Student: An arginine stands out on one helix of this site, beside a run of small residues. The target is a bacterial putative monooxygenase: MKTILQIDFPFSGPFGEEMAQAMARLAQSIAEEPGLLWKIWTENADTNEAGGIYLFEDETRARRYLEKHSARLESAGVTGIRSKVFAVNGPLTALDHGPV

The starting 67-residue minibinder is: MSELDRRIEALLERSKHTGRTGGISPAELVRFINLVDEVVQVENGPAAARRRAFDALLALVERVERR

Co-folded model of the target and the binder:
């Protein structure tokens, strides 16, 4: 069953275009993650948060990535990581034209 | 496990503490994230690539720790 992973953490910047330039290589690496269908990079400069919303082929792939990515962020000194894993409701998402 | 692999594991643990307690700037945190990702991405790659990733992360860790 297709699975959504939501991650966020405290992050003071950069944001926007500067973030895009700084993280382009990481974004290309993430695009090659096994079972990842897409990622939306999320940020909020008003609350100092960054993260992502990911669509995976299944829950197993999503949880393996979550473990790996959380460990990488922690090894870089990131704290306060929050995550949620959700199954996609296919019929409802289709009615709303969700990209699943 | 090779000695380089053991040093990489130790460096990743050291990096965690340096990143949390080193008074790092937002730009430095981004550099830590990218360098840690490289170390992980090459973990099963050639020894030369693993050593380059190790050296780059170590240099950042040491620079932060010296101030």
């Amino acid at each position: 069953m297709k699975t959504i992973l939501q991650i966020d953490f405290p992050f003071s910047g950069p944001f926007g275009e500067e973030m895009a330039q700084a993280m382009a290589r990481l974004a290309q690496s993430i695009a090659e993650e096994p079972g990842l269908l897409w990622k939306i990079w999320t940020e909020n400069a008003d609350t100092n948060e960054a993260g992502g919303i990911y669509l995976f082929e299944d829950e197993t792939r999503a949880r393996r990535y979550l473990e790996k990515h959380s460990a990488r962020l922690e090894s870089a000194g990131v704290t306060g990581i929050r995550s949620k894993v959700f199954a996609v409701n296919g019929p409802l998402t289709a009615l709303d034209h969700g990209p699943v | 496990m090779s000695e380089l692999d053991r040093r990489i594991e130790a460096l990743l643990e050291r990096s965690k503490h340096t990143g949390r307690t080193g008074g790092i700037s937002p730009a430095e945190l981004v550099r830590f994230i990218n360098l840690v990702d490289e170390v992980v991405q090459v973990e099963n790659g050639p020894a030369a690539a693993r050593r380059r990733a190790f050296d780059a992360l170590l240099a950042l860790v040491e620079r932060v720790e010296r101030r």

How do they meet?

Tutor: Binder helix 2 lies across that arginine, target R72, and nearby nonpolar residues, while helix 1 meets target E74 through T79. Every structure and effect here is computed, not measured. Each step is compared with the reference, the best design so far.

Student: Tell me what G19S, R20N, E38Q and V40A together do to affinity.

Tutor: They lower predicted affinity sharply, leaving no reliable pose. In the reference, G19 grazes target A76 and G77, R20 rests on G77 and T79, E38 pairs with R25, and V40 touches R72. No single mutation can be blamed.

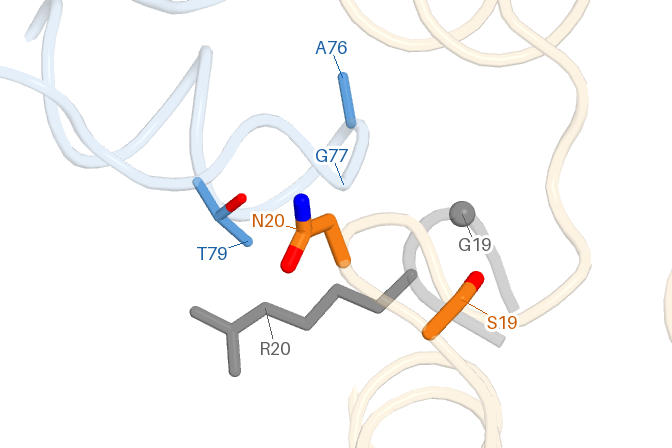
R20N and G19S overlaid on the reference pose near target A76, G77 and T79, with old side chains gray, new ones orange and target residues blue. Each close-up shows one of several predicted models, with close polar atoms joined by dashes; only those that persist from model to model count as bonds in the text.

Student: Explain what Q41E does to binding.

Tutor: It severely impairs predicted binding. Q41, on helix 2, hydrogen-bonds to target S29; the variant has no dependable placement. Another acid near binder D37 and E38 may crowd negative charge.

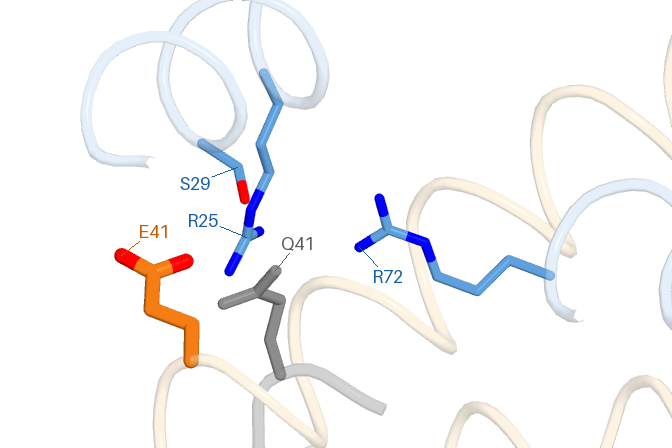
Q41E overlaid on the reference pose near target R25, S29 and R72.

Student: Does the D37N variant lose affinity?

Tutor: Yes, a large loss is predicted, with no trustworthy pose. D37 lies against target L26 and forms a salt bridge with R72. Asparagine keeps the shape but removes the charge, which may matter in this design.

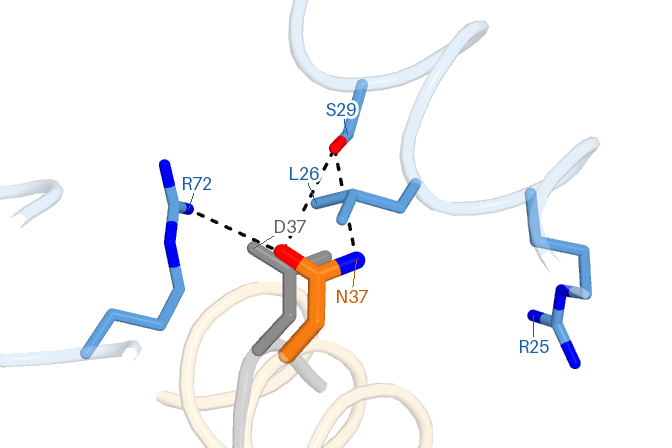
D37N beside target R25, L26, S29 and R72.

Student: What does K16Q do to affinity?

Tutor: It lowers modelled affinity greatly, and the pose becomes uncertain. K16, on helix 1, lies along target E74 and S75, with a backbone hydrogen bond to S75. Perhaps its positive charge suits the acidic E74.

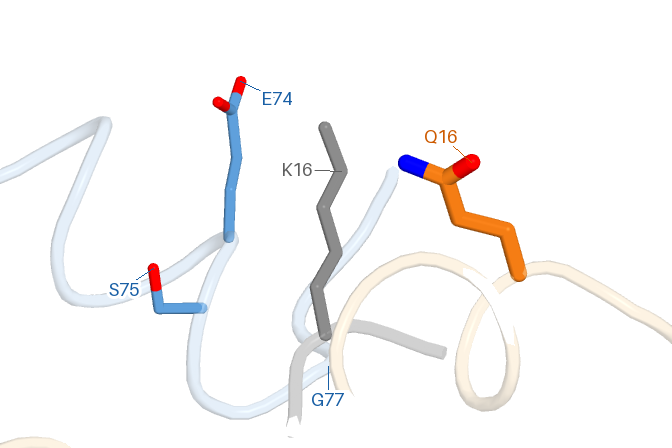
K16Q overlaid on the reference pose near target E74, S75 and G77.

Student: Explain the effect of I33Y.

Tutor: It badly impairs predicted binding, and no convincing complex emerges. I33, midway along helix 2, nestles among target M23, L73, A76 and V78. Tyrosine is probably too bulky and polar for that spot.

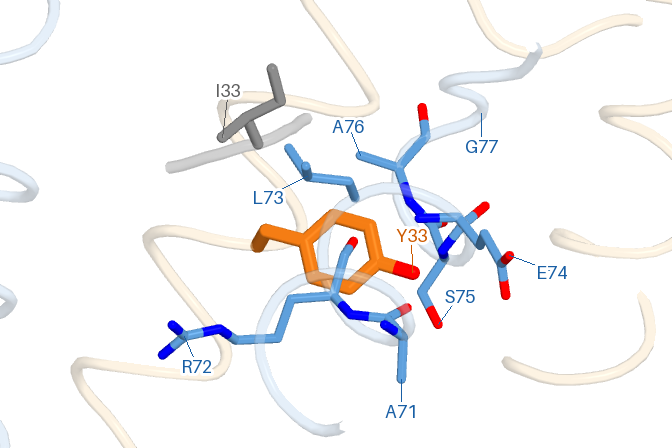
I33Y overlaid on the reference pose near target R72, L73 and A76.

Student: Does G19A lose affinity?

Tutor: No, it gains a great deal in the prediction and becomes the reference. Alanine only brushes target A76 and G77, as glycine did, and binder P26 loses touch with target G13. Contacts don't explain the gain; alanine may steady helix 1, since it favors helices more than glycine does.

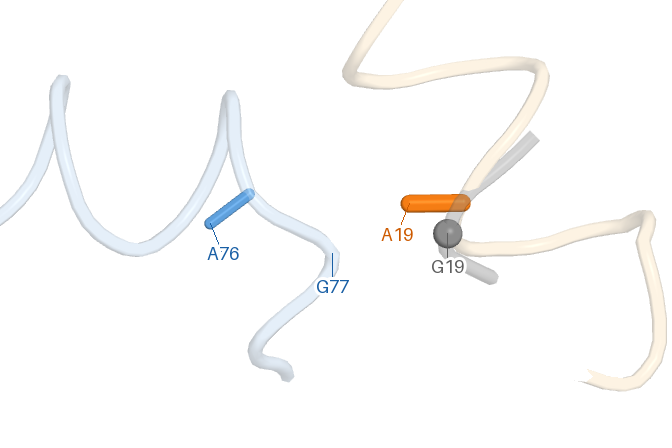
G19A beside target A76 and G77.

Student: Tell me what S15G, I24V, L29F and I33L do to affinity.

Tutor: They lower it steeply in the prediction, with no credible pose. In the reference, S15 hydrogen-bonds to the target's S75 backbone and loop residue I24 skims A76. L29 and I33 share a patch including target F11, M23 and V78. Reshaping that packing could hurt, as could glycine in a helix.

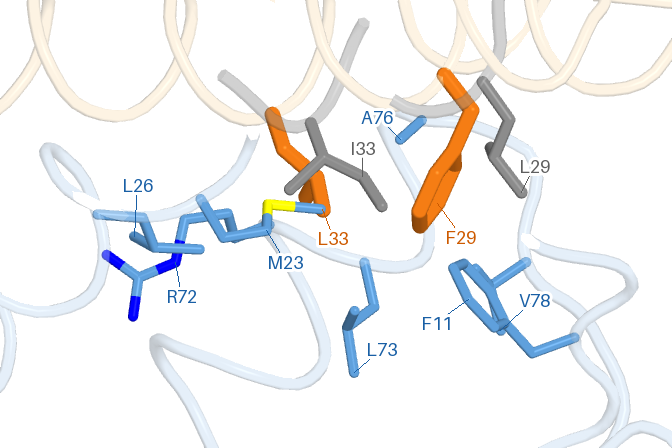
I33L and L29F near target F11, M23, A76 and V78.

Student: What does D37S do to binding?

Tutor: It leaves predicted binding about unchanged, so D37 stays. Serine gives up the salt bridge to target R72 and a hydrogen bond to S29, and hardly reaches L26. Binder V40 shifts from target R72 to K68. With A19 present, that bridge appears dispensable.

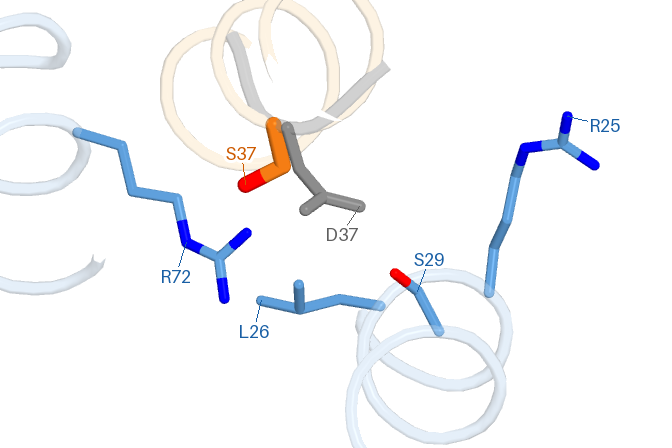
D37S beside target L26, S29 and R72.

Student: Does K16R lose affinity?

Tutor: No, predicted affinity is roughly preserved, and K16 stays. Arginine keeps the packing and backbone bond, and adds a salt bridge to target E74 without evident benefit. Either long, positive side chain seems to serve.

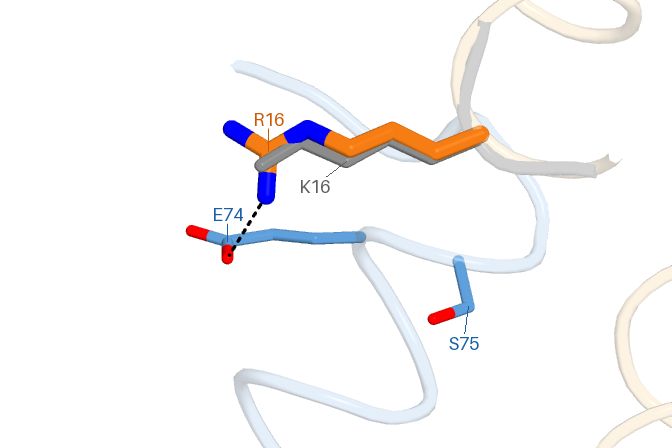
K16R beside target E74 and S75.

Student: Tell me what V40E does to affinity.

Tutor: It lowers predicted affinity. Glutamate keeps valine's contact with target R72 and adds a salt bridge, but binder L12 leaves target S75. The new pair may not repay that loss, or the cost of another acid near binder D37.

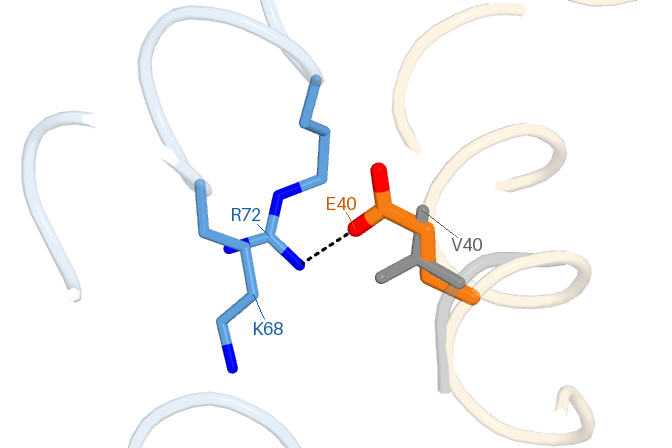
V40E beside target K68 and R72.

Student: Explain what L29Q, D37N, Q41E and R63E do to binding.

Tutor: They enhance predicted binding, and this becomes the reference. Q29 trades leucine's packing against target F11, G77 and V78 for a hydrogen bond to the A76 backbone. N37 hydrogen-bonds to target S29 and R72, while E41 takes over the R72 salt bridge. Binder E38 gains packing with target R25, and V40 moves from R72 to K68. Position 63, on helix 3, has no lasting target contact.

D37N and Q41E each fared badly alone in the starting design. Together they relocate a charge by one helical turn, which may explain the difference, but A19 and the other mutations could also contribute.

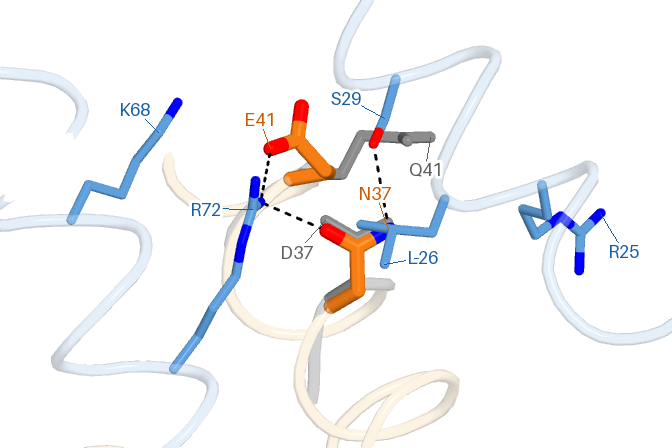
D37N and Q41E beside target L26, S29, K68 and R72.

Student: Does K16I lose affinity?

Tutor: Yes, the predicted loss is large. Isoleucine still touches target S75 but loses E74 and the backbone bond, and binder L12 leaves S75. New packing, by binder A19 on target A76 and N37 on R72, doesn't compensate. As with glutamine, length and positive charge may be what is missing.

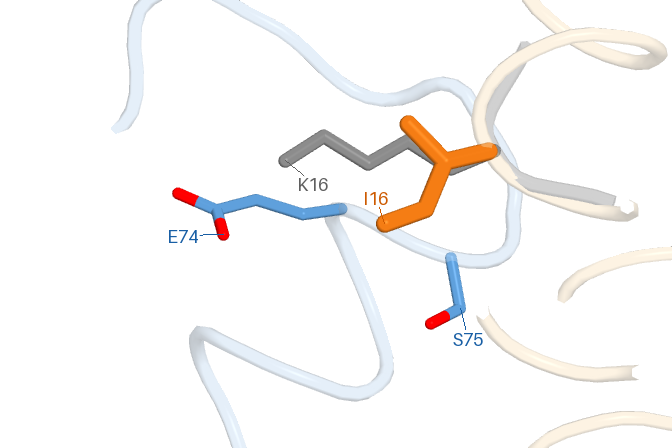
K16I beside target E74 and S75.

Student: What does P26A do to affinity?

Tutor: It leaves expected affinity about the same, so P26 stays. At the start of helix 2, either residue touches target S12, suggesting that the ring is unnecessary.

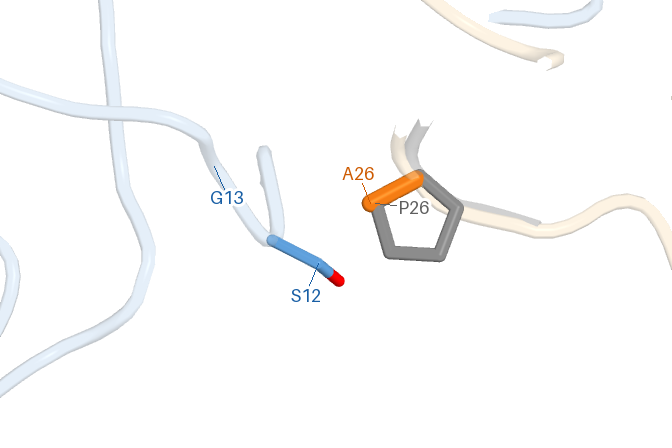
P26A beside target S12 and G13.

Student: Explain what S15Y, P26T, V30Y and E38F do to binding.

Tutor: They greatly impair predicted binding, and the placement is unresolved. In the reference, S15 bonds to the target's S75 backbone, P26 touches S12, V30 fits against F11, P14 and M23, and E38 pairs with R25. Aromatic rings may overcrowd these sites, though no mutation is isolated.

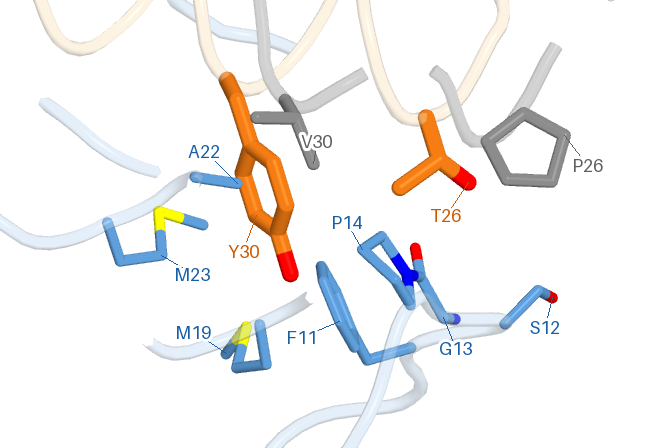
V30Y and P26T overlaid on the reference pose near target F11, S12, P14 and M23.

Student: Does the variant with K16R, A19G, E38M and E41D lose affinity?

Tutor: Yes, heavily, by prediction. R16 keeps lysine's contacts and G19 still grazes target A76 and G77. M38 touches target R25 but loses the salt bridge. D41 still pairs with target R72 and hydrogen-bonds to S29, while N37 loses its bond there. Undoing G19A is a plausible, unproven cause.

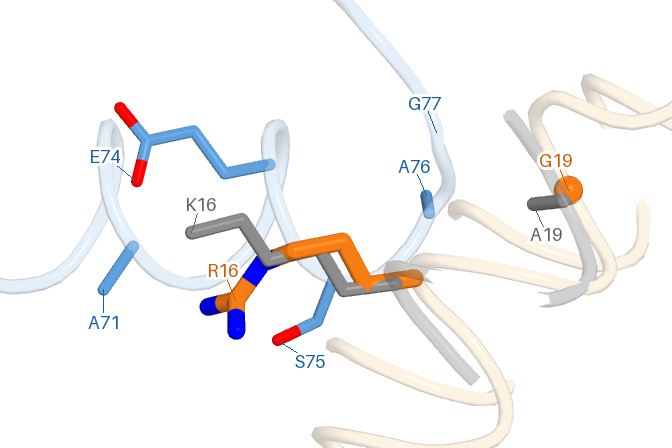
K16R and A19G beside target E74, S75, A76 and G77.

Student: Tell me what L12V, R20Y, F32V and E41D do to affinity.

Tutor: They lower computed affinity substantially. Y20 still meets target G77 and T79, and V32 still meets A76, but V12 scarcely reaches S75 and D41 loses hold of S29 and R72. Binder K16 gains a salt bridge to target E74 but loses its backbone bond. Shorter side chains may loosen the fit, though blame can't be assigned.

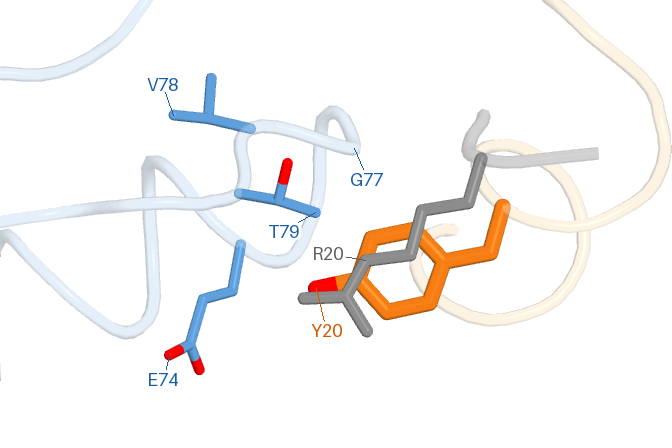
R20Y beside target G77 and T79.

Student: What do L12K, Q29E, N37V and E41D do to binding?

Tutor: They impair predicted binding. K12 mostly withdraws from target S75. E29 touches target F11 but loses the bond to A76, whose backbone oxygen would need a donor. V37 rests against target L26 and R72 without asparagine's hydrogen bonds, while D41 keeps the salt bridge. The lost bonds may matter collectively.

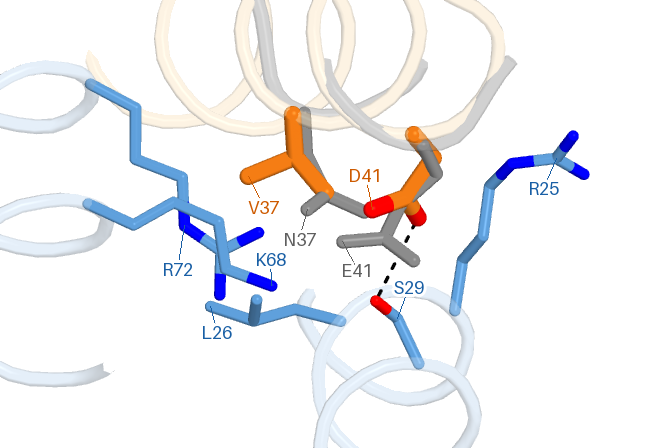
N37V and E41D beside target L26, S29 and R72.

Student: Does N37H lose affinity?

Tutor: No, modelled affinity is about the same, and N37 stays. Histidine preserves the packing on target L26 and the hydrogen bonds to S29 and R72, so it seems to fill the same polar role.

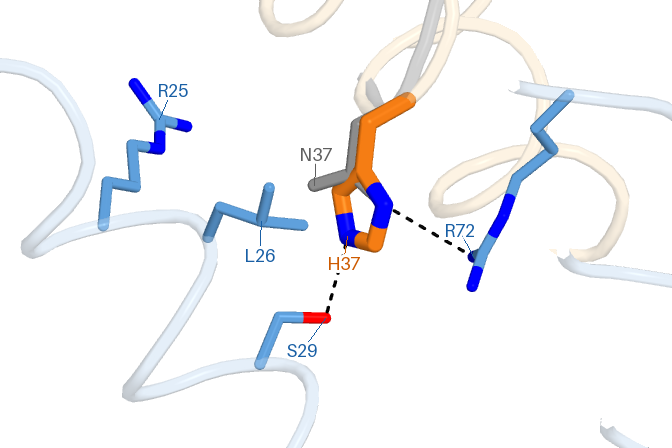
N37H beside target L26, S29 and R72.

Student: Tell me what Q29K does to affinity.

Tutor: It lowers predicted affinity. The hydrogen bond moves from the target's A76 backbone to that of G77. Lysine may fit less well, or its charge may be costly beside a nonpolar patch.

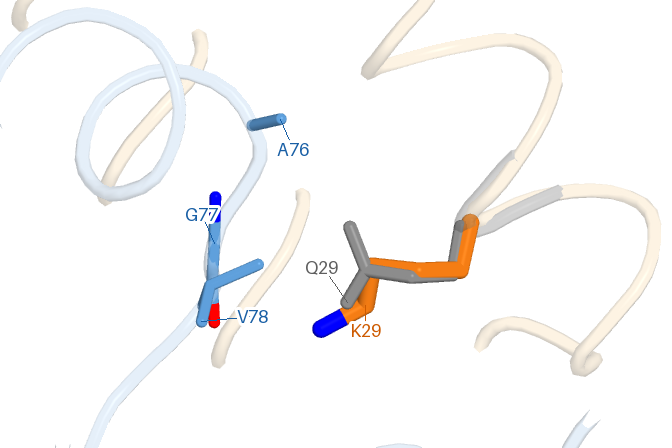
Q29K beside target A76, G77 and V78.

Student: Which design comes out best, and what does this target want?

Tutor: The one carrying G19A, L29Q, D37N, Q41E and R63E, with a confidently modelled interface and far better predicted binding than the start: MSELDRRIEALLERSKHTARTGGISPAEQVRFINLVNEVVEVENGPAAARRRAFDALLALVEEVERR

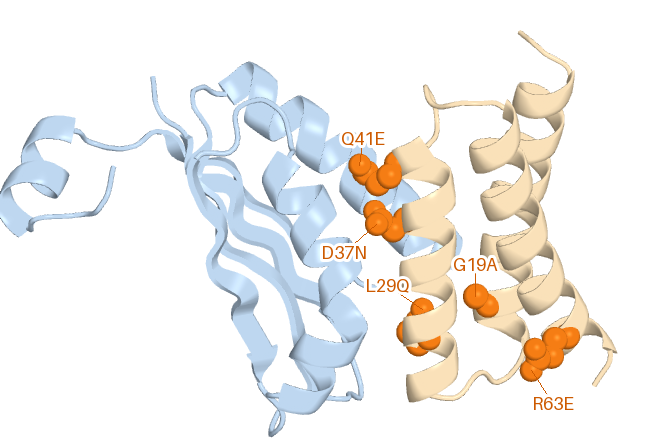
The final complex, with the target pale blue, the binder pale orange and side chains that differ from the start as orange spheres.

Tutor: On helix 1, the predictions favor alanine over glycine at 19, and lysine or arginine at 16 beside target E74. The best design also keeps L12 and S15 against target S75, and R20 over G77 and T79.

On helix 2, it keeps nonpolar V30, F32, I33 and V36 across the patch around target M23 and A76, with N34 bonding to the A22 backbone. Glutamine is favored over lysine at 29, while 26 accepts proline or alanine. Toward target R25, S29 and R72, the predictions favor asparagine or histidine at 37 alongside E38 and E41.

They disfavor tyrosine at 33, glutamine or isoleucine at 16, and an added acid at 40 or 41 while D37 remains. An extra salt bridge alone is no promise of better predicted binding.